# Reshaping a nanobody against YxiS

The nanobody covers a patch of YxiS, a Bacillales protein, where helices display nonpolar side chains among polar and acidic ones, beside a loop with exposed backbone.

Target sequence: MNSKEMEQIIIERYKQDEDTMILVFAQWCVNHGLDAVELYMRAYPHQVSNGRLLETLALTAPKEEAGDIDDETVLQVLSLFGNEELAFVVSEEIDRRLKNNR

Starting nanobody: QVQLQESGGGLVQAGGSLRLSCAASGRTILLLIIGWFRQAPGKEREFVAAISGVSTSTKYVDSVKGRFTISRDNSKNTVYLEMNSLKPEDTAVYYCGADRNPLRISTRPEDYDYWGQGTQVTVSS

Computed backbone of the complex, before any changes:
């Protein structure tokens, strides 16, 4: 395996990890009845494309199949990938839900 | 780049108990589904149980429901299979596998990207 082939493998693994993080975020949105596209655009208002998010949304499942994802868990995953802008938007939605349940 | 190491197998009398461990390295189990499969001589590898690292999702094959419990300890990056009320038909090599899709538990071995070397469980009558 030459160095270009190794570089390509490393790039592909990094992209797969990002897709995993997006999938966890998207599933958390589905579980709570939230619009994942709307939240994503709030975090990244200058992006012109959300095709990766739309592809990821197709991989989500109903909450009954996927199981519950704790608020802390989704924030931990987003922080693991350094996605602080999306983590902030998620935390705002968590706060809104807690206020509404009062 | 996920490495999986099973442990905890052995010889036990029917009705006994064992706890298997699957220690993962190279990636947090938070982003994985860890599944247990088993293979008896002359048979294909069959699904036993699996657990999601991110959600509350678990799945068991019907023949082990009520007897086996899968659990995880994310701080040790380890998944456990507690096996109680063991029967001779539970005799097999037990493998843990990892699926990088963390949300949907598959019962198909081909959907798991990484595998451990296996640990032998032998249940005598």
């Amino acid at each position: 395996m030459n160095s270009k082939e190794m570089e390509q493998i490393i790039i592909e693994r990094y992209k797969q990890d990002e897709d995993t993080m997006i999938l966890v975020f998207a599933q958390w949105c589905v579980n709570h009845g939230l619009d994942a596209v709307e939240l994503y655009m709030r975090a990244y208002p200058h992006q012109v494309s959300n095709g990766r998010l739309l592809e990821t949304l197709a991989l989500t499942a109903p909450k009954e199949e996927a199981g519950d994802i704790d608020d802390e868990t989704v924030l931990q995953v987003l922080s693991l990938f350094g996605n602080e802008e999306l983590a902030f938007v998620v935390s705002e939605e968590i706060d809104r839900r807690l206020k509404n349940n009062r | 780049q996920v490495q999986l190491q099973e442990s905890g197998g052995g010889l036990v009398q029917a009705g006994g108990s064992l706890r298997l461990s699957c220690a993962a390295s190279g990636r947090t189990i938070l982003l994985l589904i860890i599944g247990w499969f088993r293979q008896a001589p002359g048979k294909e590898r069959e699904f036993v149980a699996a657990i999601s690292g991110v959600s509350t999702s678990t799945k068991y094959v019907d023949s082990v429901k009520g007897r086996f419990t899968i659990s995880r300890d994310n701080s040790k990056n380890t998944v456990y299979l507690e096996m109680n009320s063991l029967k001779p038909e539970d005799t097999a090599v037990y493998y843990c596998g990892a699926d990088r899709n963390p949300l949907r538990i598959s019962t198909r071995p081909e959907d798991y990207d990484y595998w451990g070397q296996g640990t032998q469980v032998t249940v005598s009558s």

Numbering runs sequentially along each chain and follows no antibody scheme. All structures and binding effects here come from computation, not experiment.

Initially, the binder's CDR1 pairs R27 with target D17 and sets L30 and L31 against target V77. CDR2 packs through V54 and hydrogen-bonds to target backbone through S55 and T56, while CDR3 contributes R100, P102 and L103. Every swap is in the binder, and each mutant is compared with its parent, the best design so far.

## 1. R27W and R104Y

Which word describes the predicted binding consequence of R27W with R104Y?

Decline. Binder position 27 trades its salt bridge with target D17 for a glancing contact with F81. Tyrosine at 104, like arginine, only brushes target L59, T60 and A61. Neither ring finds firm packing, though either swap could be responsible.

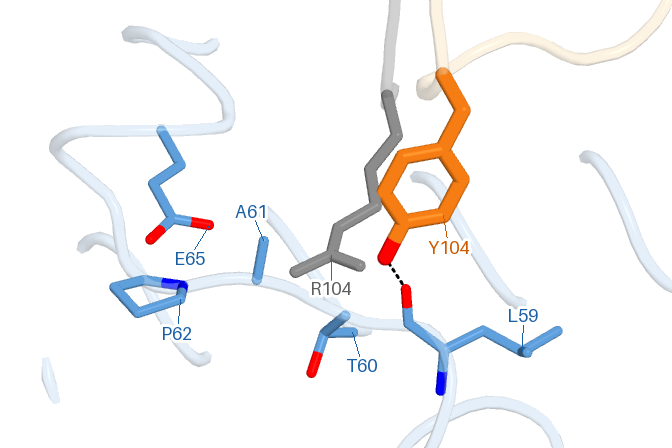
R104Y near target L59 to P62 and E65, with the old side chain gray, the new one orange and target residues blue. In every panel, a dashed line is a polar contact in that particular model; the text counts only contacts that most of the models share.

## 2. S57A and R104L

If built, would the S57A and R104L mutant be expected to outbind its parent?

Most likely, yes. Leucine at 104 packs against target A61 and E65, whereas arginine only skimmed the surface, and binder L30 gains contact with target Q76. Position 57 still grazes target E65 to G67. The new packing plausibly helps, but neither swap is tested alone. Both carry forward.

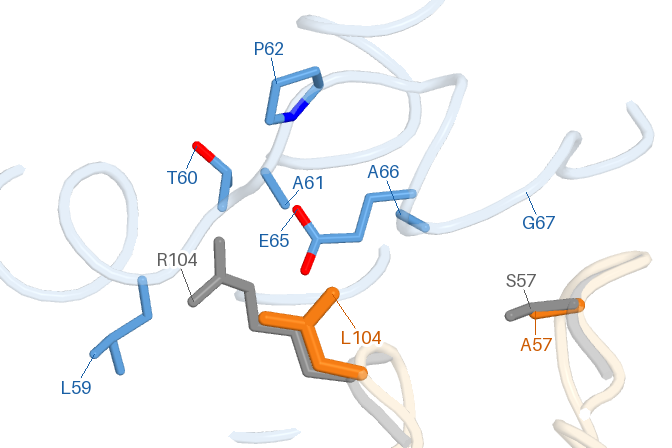
R104L and S57A beside target L59 to P62 and E65 to G67.

## 3. L103I

True or false: L103I would cost the binder some predicted binding.

False; it gains. Isoleucine keeps leucine's contacts with target L23 and Q27 and adds A66. Branching closer to the backbone seems to fit this spot better while remaining just as nonpolar. L103I joins the parent.

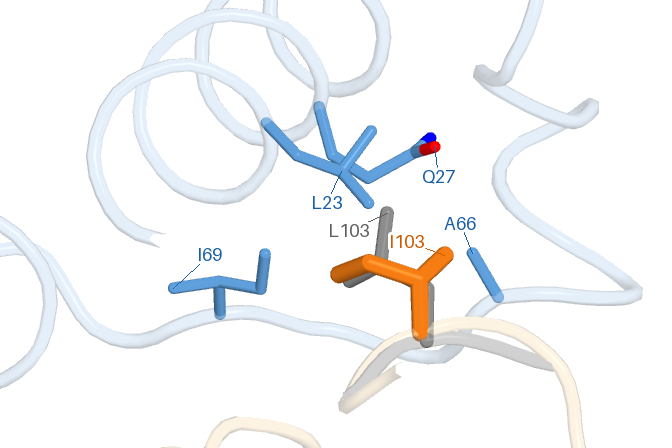
L103I among target L23, Q27, A66 and I69.

## 4. S55A and I103T

What do S55A and I103T mean for modelled binding?

Decline, and a large one. Alanine lacks the hydroxyl that bonded to the backbone of target A66, and it keeps no stable contact. The binder adopts another pose, with the smaller, more polar T103 against target T73 instead of L23, Q27 and A66. Either loss could drive the shift.

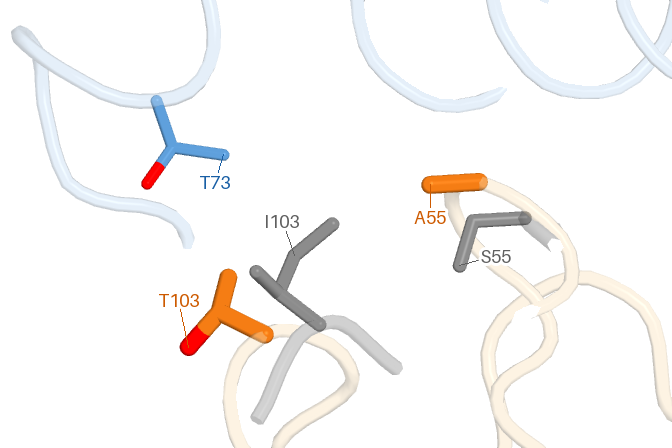
I103T and S55A with target T73, the parent overlaid on the mutant.

## 5. N101Y

Would an N101Y mutant be predicted to beat the parent at binding?

Probably not; it would fall far short. Binder N101 only grazes target L23, yet with tyrosine no reliable pose emerges. The ring may crowd the interface or reshape CDR3, but the contacts do not settle this.

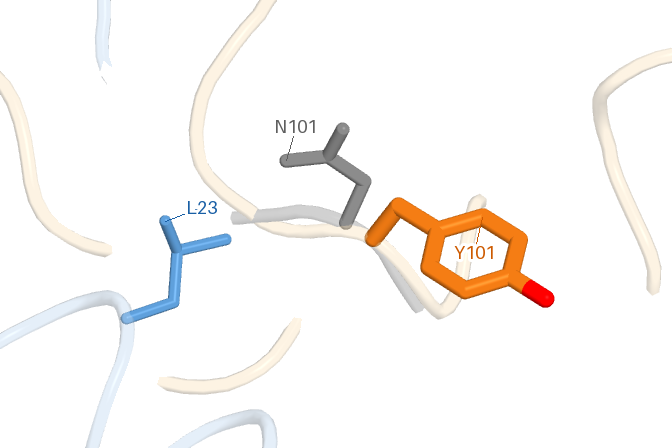
N101Y laid onto the parent's pose, near target L23.

## 6. V54H

True or false: V54H would weaken computed binding.

True, and greatly. Valine rests on target V24 and T73, while histidine keeps V24 and exchanges T73 for I69. A larger, polar ring probably suits this largely nonpolar spot poorly.

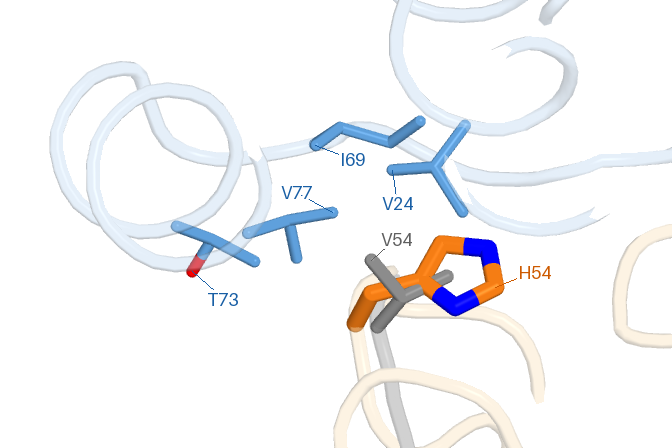
V54H among target V24, I69, T73 and V77.

## 7. V54R

What verdict sums up the expected effect of V54R on binding?

Decline, by a wide margin. Arginine retains target V24 but loses T73, and binder P102 comes off target T20. Together with histidine, this suggests that position 54 needs a compact, nonpolar side chain.

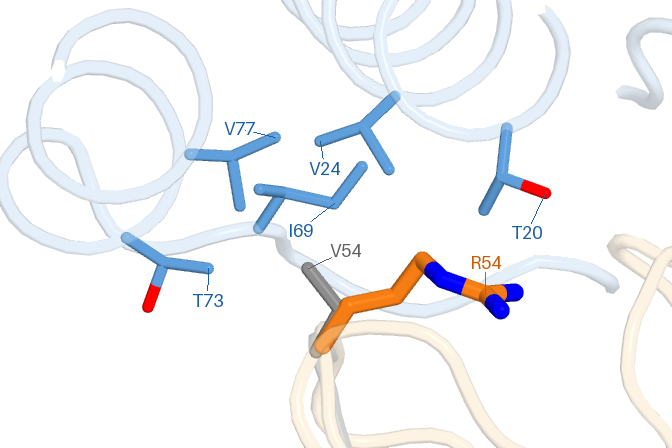
V54R with target T20, V24, I69, T73 and V77.

## 8. T28Q

Supposing T28Q were made, should we expect it to bind better than the parent?

Probably not; they would be about even. Threonine and glutamine both just brush target L80, so the longer polar side chain appears to add nothing. The parent stays.

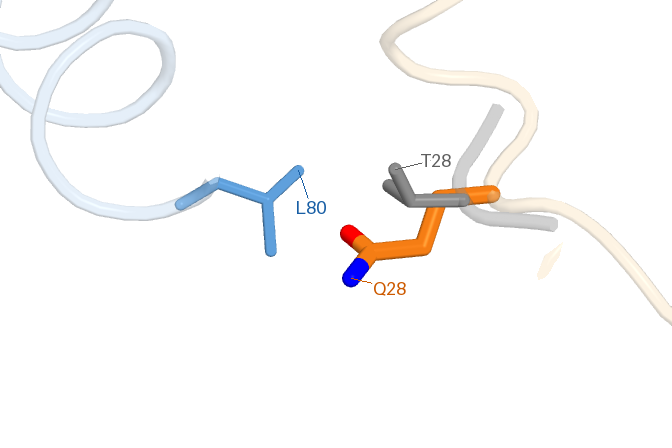
T28Q beside target L80.

## 9. L30I and T56A

True or false: L30I with T56A would sacrifice some modelled binding.

True; much is lost. Binder position 30 slips from packing against target Q76 to grazing Q76 and V77. Position 56 loses its hydrogen bonds to target D68, even the one between backbones, and binder V54 shifts from target T73 to I69. A loosened CDR2 is a plausible cause, though L30I may contribute.

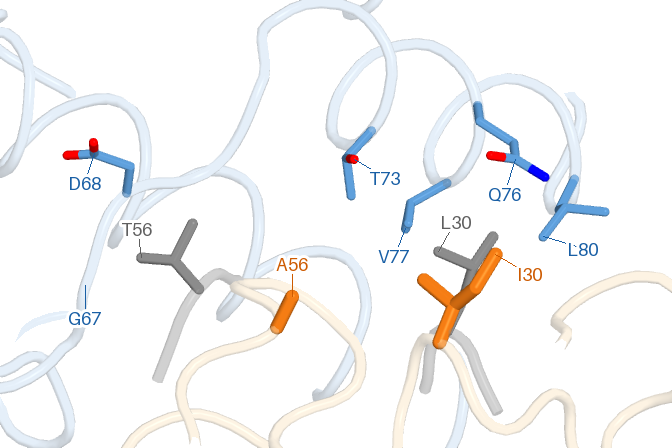
L30I and T56A with target G67, D68, T73, Q76, V77 and L80.

## 10. T28I

Which verdict captures the predicted change in binding from T28I?

None. Isoleucine packs against target F81, whereas threonine merely skimmed L80, and binder P102 gains target L23 and V24. These added contacts bring no clear benefit and leave the tie unexplained. The swap is not kept.

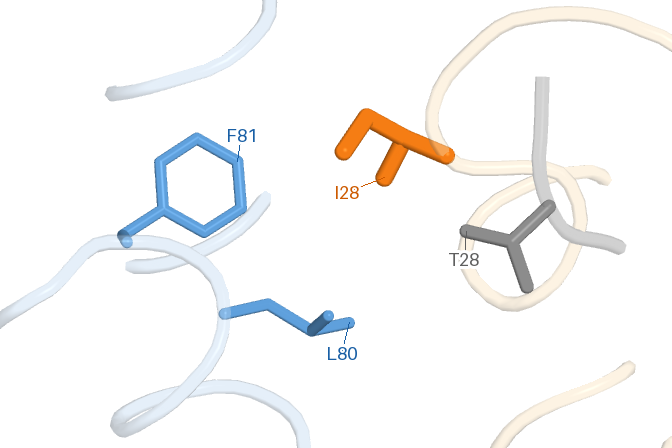
T28I beside target L80 and F81.

## 11. T56F

If T56F were built, would its predicted binding surpass the parent's?

Probably not; it would trail far behind. The mutant has no dependable pose. Phenylalanine removes the hydroxyl that bonds to the backbone of target D68, and its bulk may keep the two backbones apart.

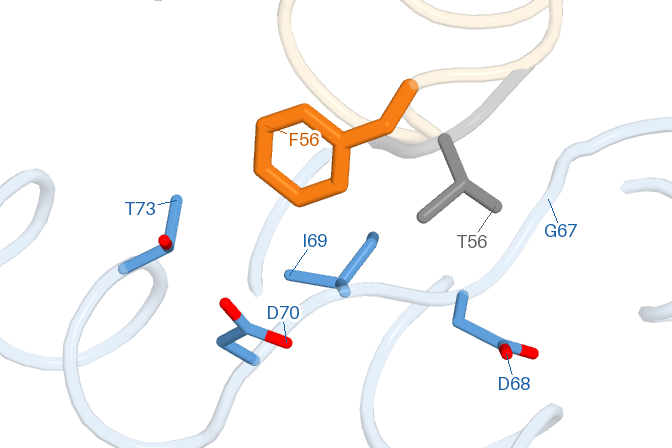
T56F laid onto the parent's pose, near target G67 to D70 and T73.

## 12. L30M

True or false: L30M would reduce expected binding.

False; binding is predicted to hold about level. Methionine lies against target V77 where leucine lay against Q76, apparently exchanging one comparable contact for another. The parent keeps leucine.

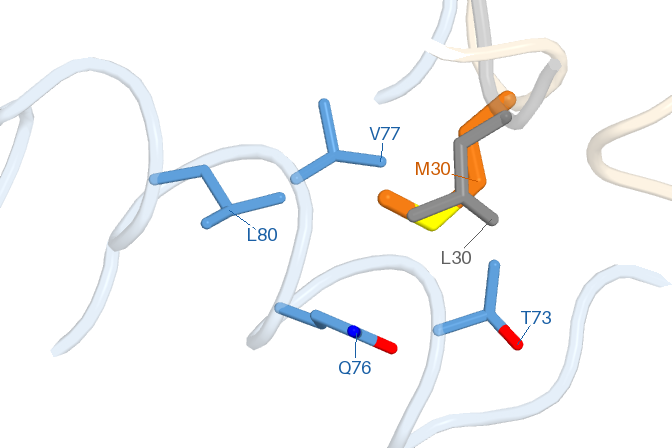
L30M near target T73, Q76, V77 and L80.

## 13. T28L and L104M

What effect do T28L and L104M have on computed binding?

None. Leucine at 28 makes firmer contact with target L80, and methionine at 104 preserves the packing against target A61 and E65. Both swaps seem tolerated, although opposing effects could cancel. Neither carries forward.

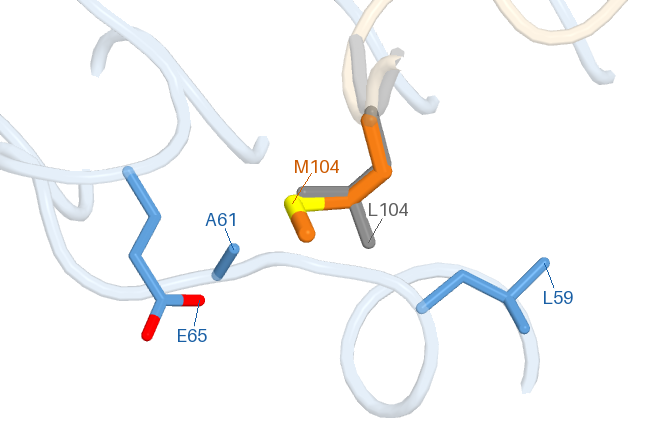
L104M beside target L59, A61 and E65.

## 14. T56Q

Would a T56Q mutant be expected to hold the target more tightly than the parent does?

Probably not; it would fall short. Glutamine preserves the backbone-to-backbone bond with target D68 and packs against that residue, but threonine's side-chain hydrogen bond disappears. Polarity alone seems insufficient, perhaps because the amide sits too far out to replace the hydroxyl.

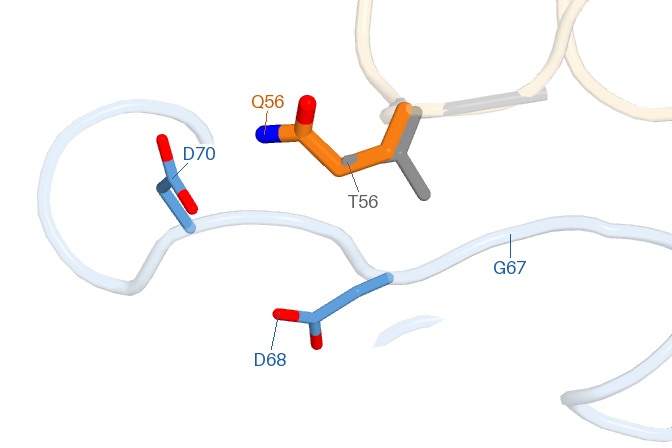
T56Q beside target G67, D68 and D70.

## 15. S55G and A57G

True or false: S55G with A57G would lower predicted affinity.

True, and sharply. Position 55 gives up its hydrogen bond to target A66 and its packing against G67, and both glycines make only faint contacts. Binder T56 also loses its side-chain bond to target D68. New packing by binder L31, V54 and I103 does not compensate. The missing hydroxyl, a floppier CDR2 or both may be to blame.

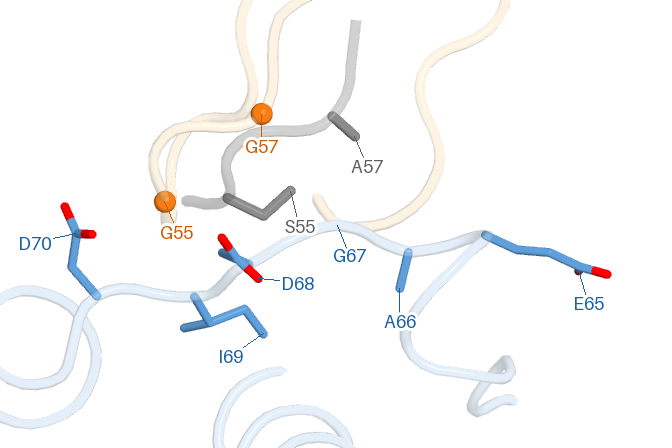
S55G and A57G along target E65 to D70.

## 16. S55R

What word best describes the modelled binding consequence of S55R?

Decline, a steep one. No trustworthy pose is found. Serine fits close against target A66 and G67, where a long, charged arginine probably can neither fit nor reproduce the hydrogen bond.

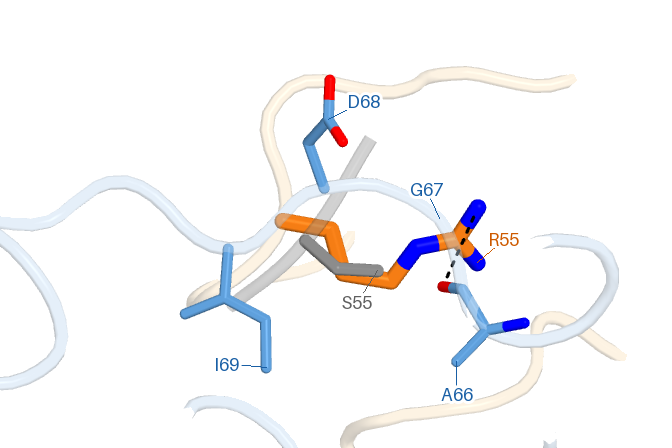
S55R laid onto the parent's pose, near target A66 to I69.

## 17. R27G

Assuming R27G were built, would it be predicted to outbind the parent?

Probably not; they would be roughly level. Glycine loses the salt bridge to target D17 and makes no lasting contact. The bridge may be worth little, as is common when water competes for both charges, so its loss alone is unlikely to explain mutant 1. The parent is retained.

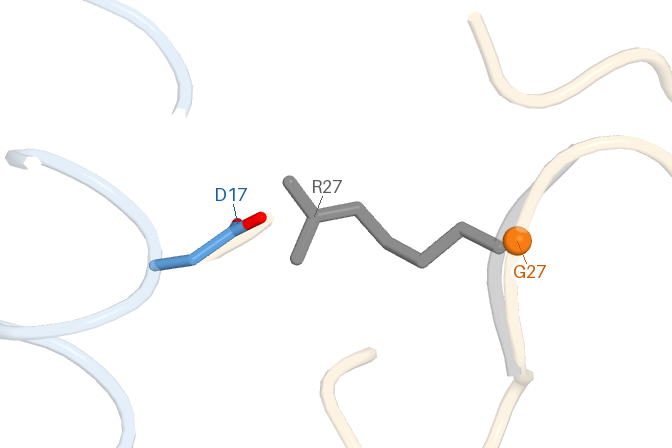
R27G beside target D17.

## What YxiS wants from a binder

The best design is mutant 3, carrying S57A, L103I and R104L. It is predicted to bind far better than the starting nanobody, with moderate confidence in the modelled interface.

Final sequence: QVQLQESGGGLVQAGGSLRLSCAASGRTILLLIIGWFRQAPGKEREFVAAISGVSTATKYVDSVKGRFTISRDNSKNTVYLEMNSLKPEDTAVYYCGADRNPILISTRPEDYDYWGQGTQVTVSS

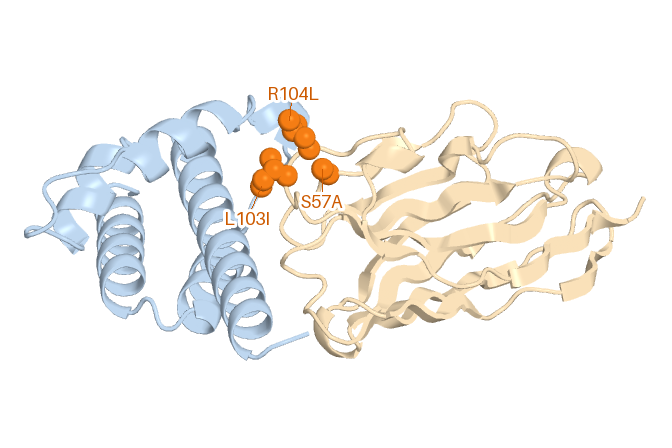
The final complex, with the target pale blue, the binder pale orange and side chains that differ from the start as orange spheres.

The predictions favor a closely fitted CDR2: compact, nonpolar V54 against target V24 and T73, and short hydroxyl side chains at 55 and 56 that bond to the backbone of target A66 and D68. In CDR3 they favor isoleucine at 103, against target L23, Q27 and A66, and leucine or methionine at 104, against target A61 and E65.

Binder L31 packs against target T20, V77 and F81, binder P102 rests on target T20, and binder R100 hydrogen-bonds to target Q16, but their preferences are untested. Binder positions 27, 28 and 30 tolerate the single swaps tried, without clear gain.

The predictions argue against large polar side chains at binder position 54, against losing the hydroxyls or adding bulk at 55 and 56, and against tyrosine at 101.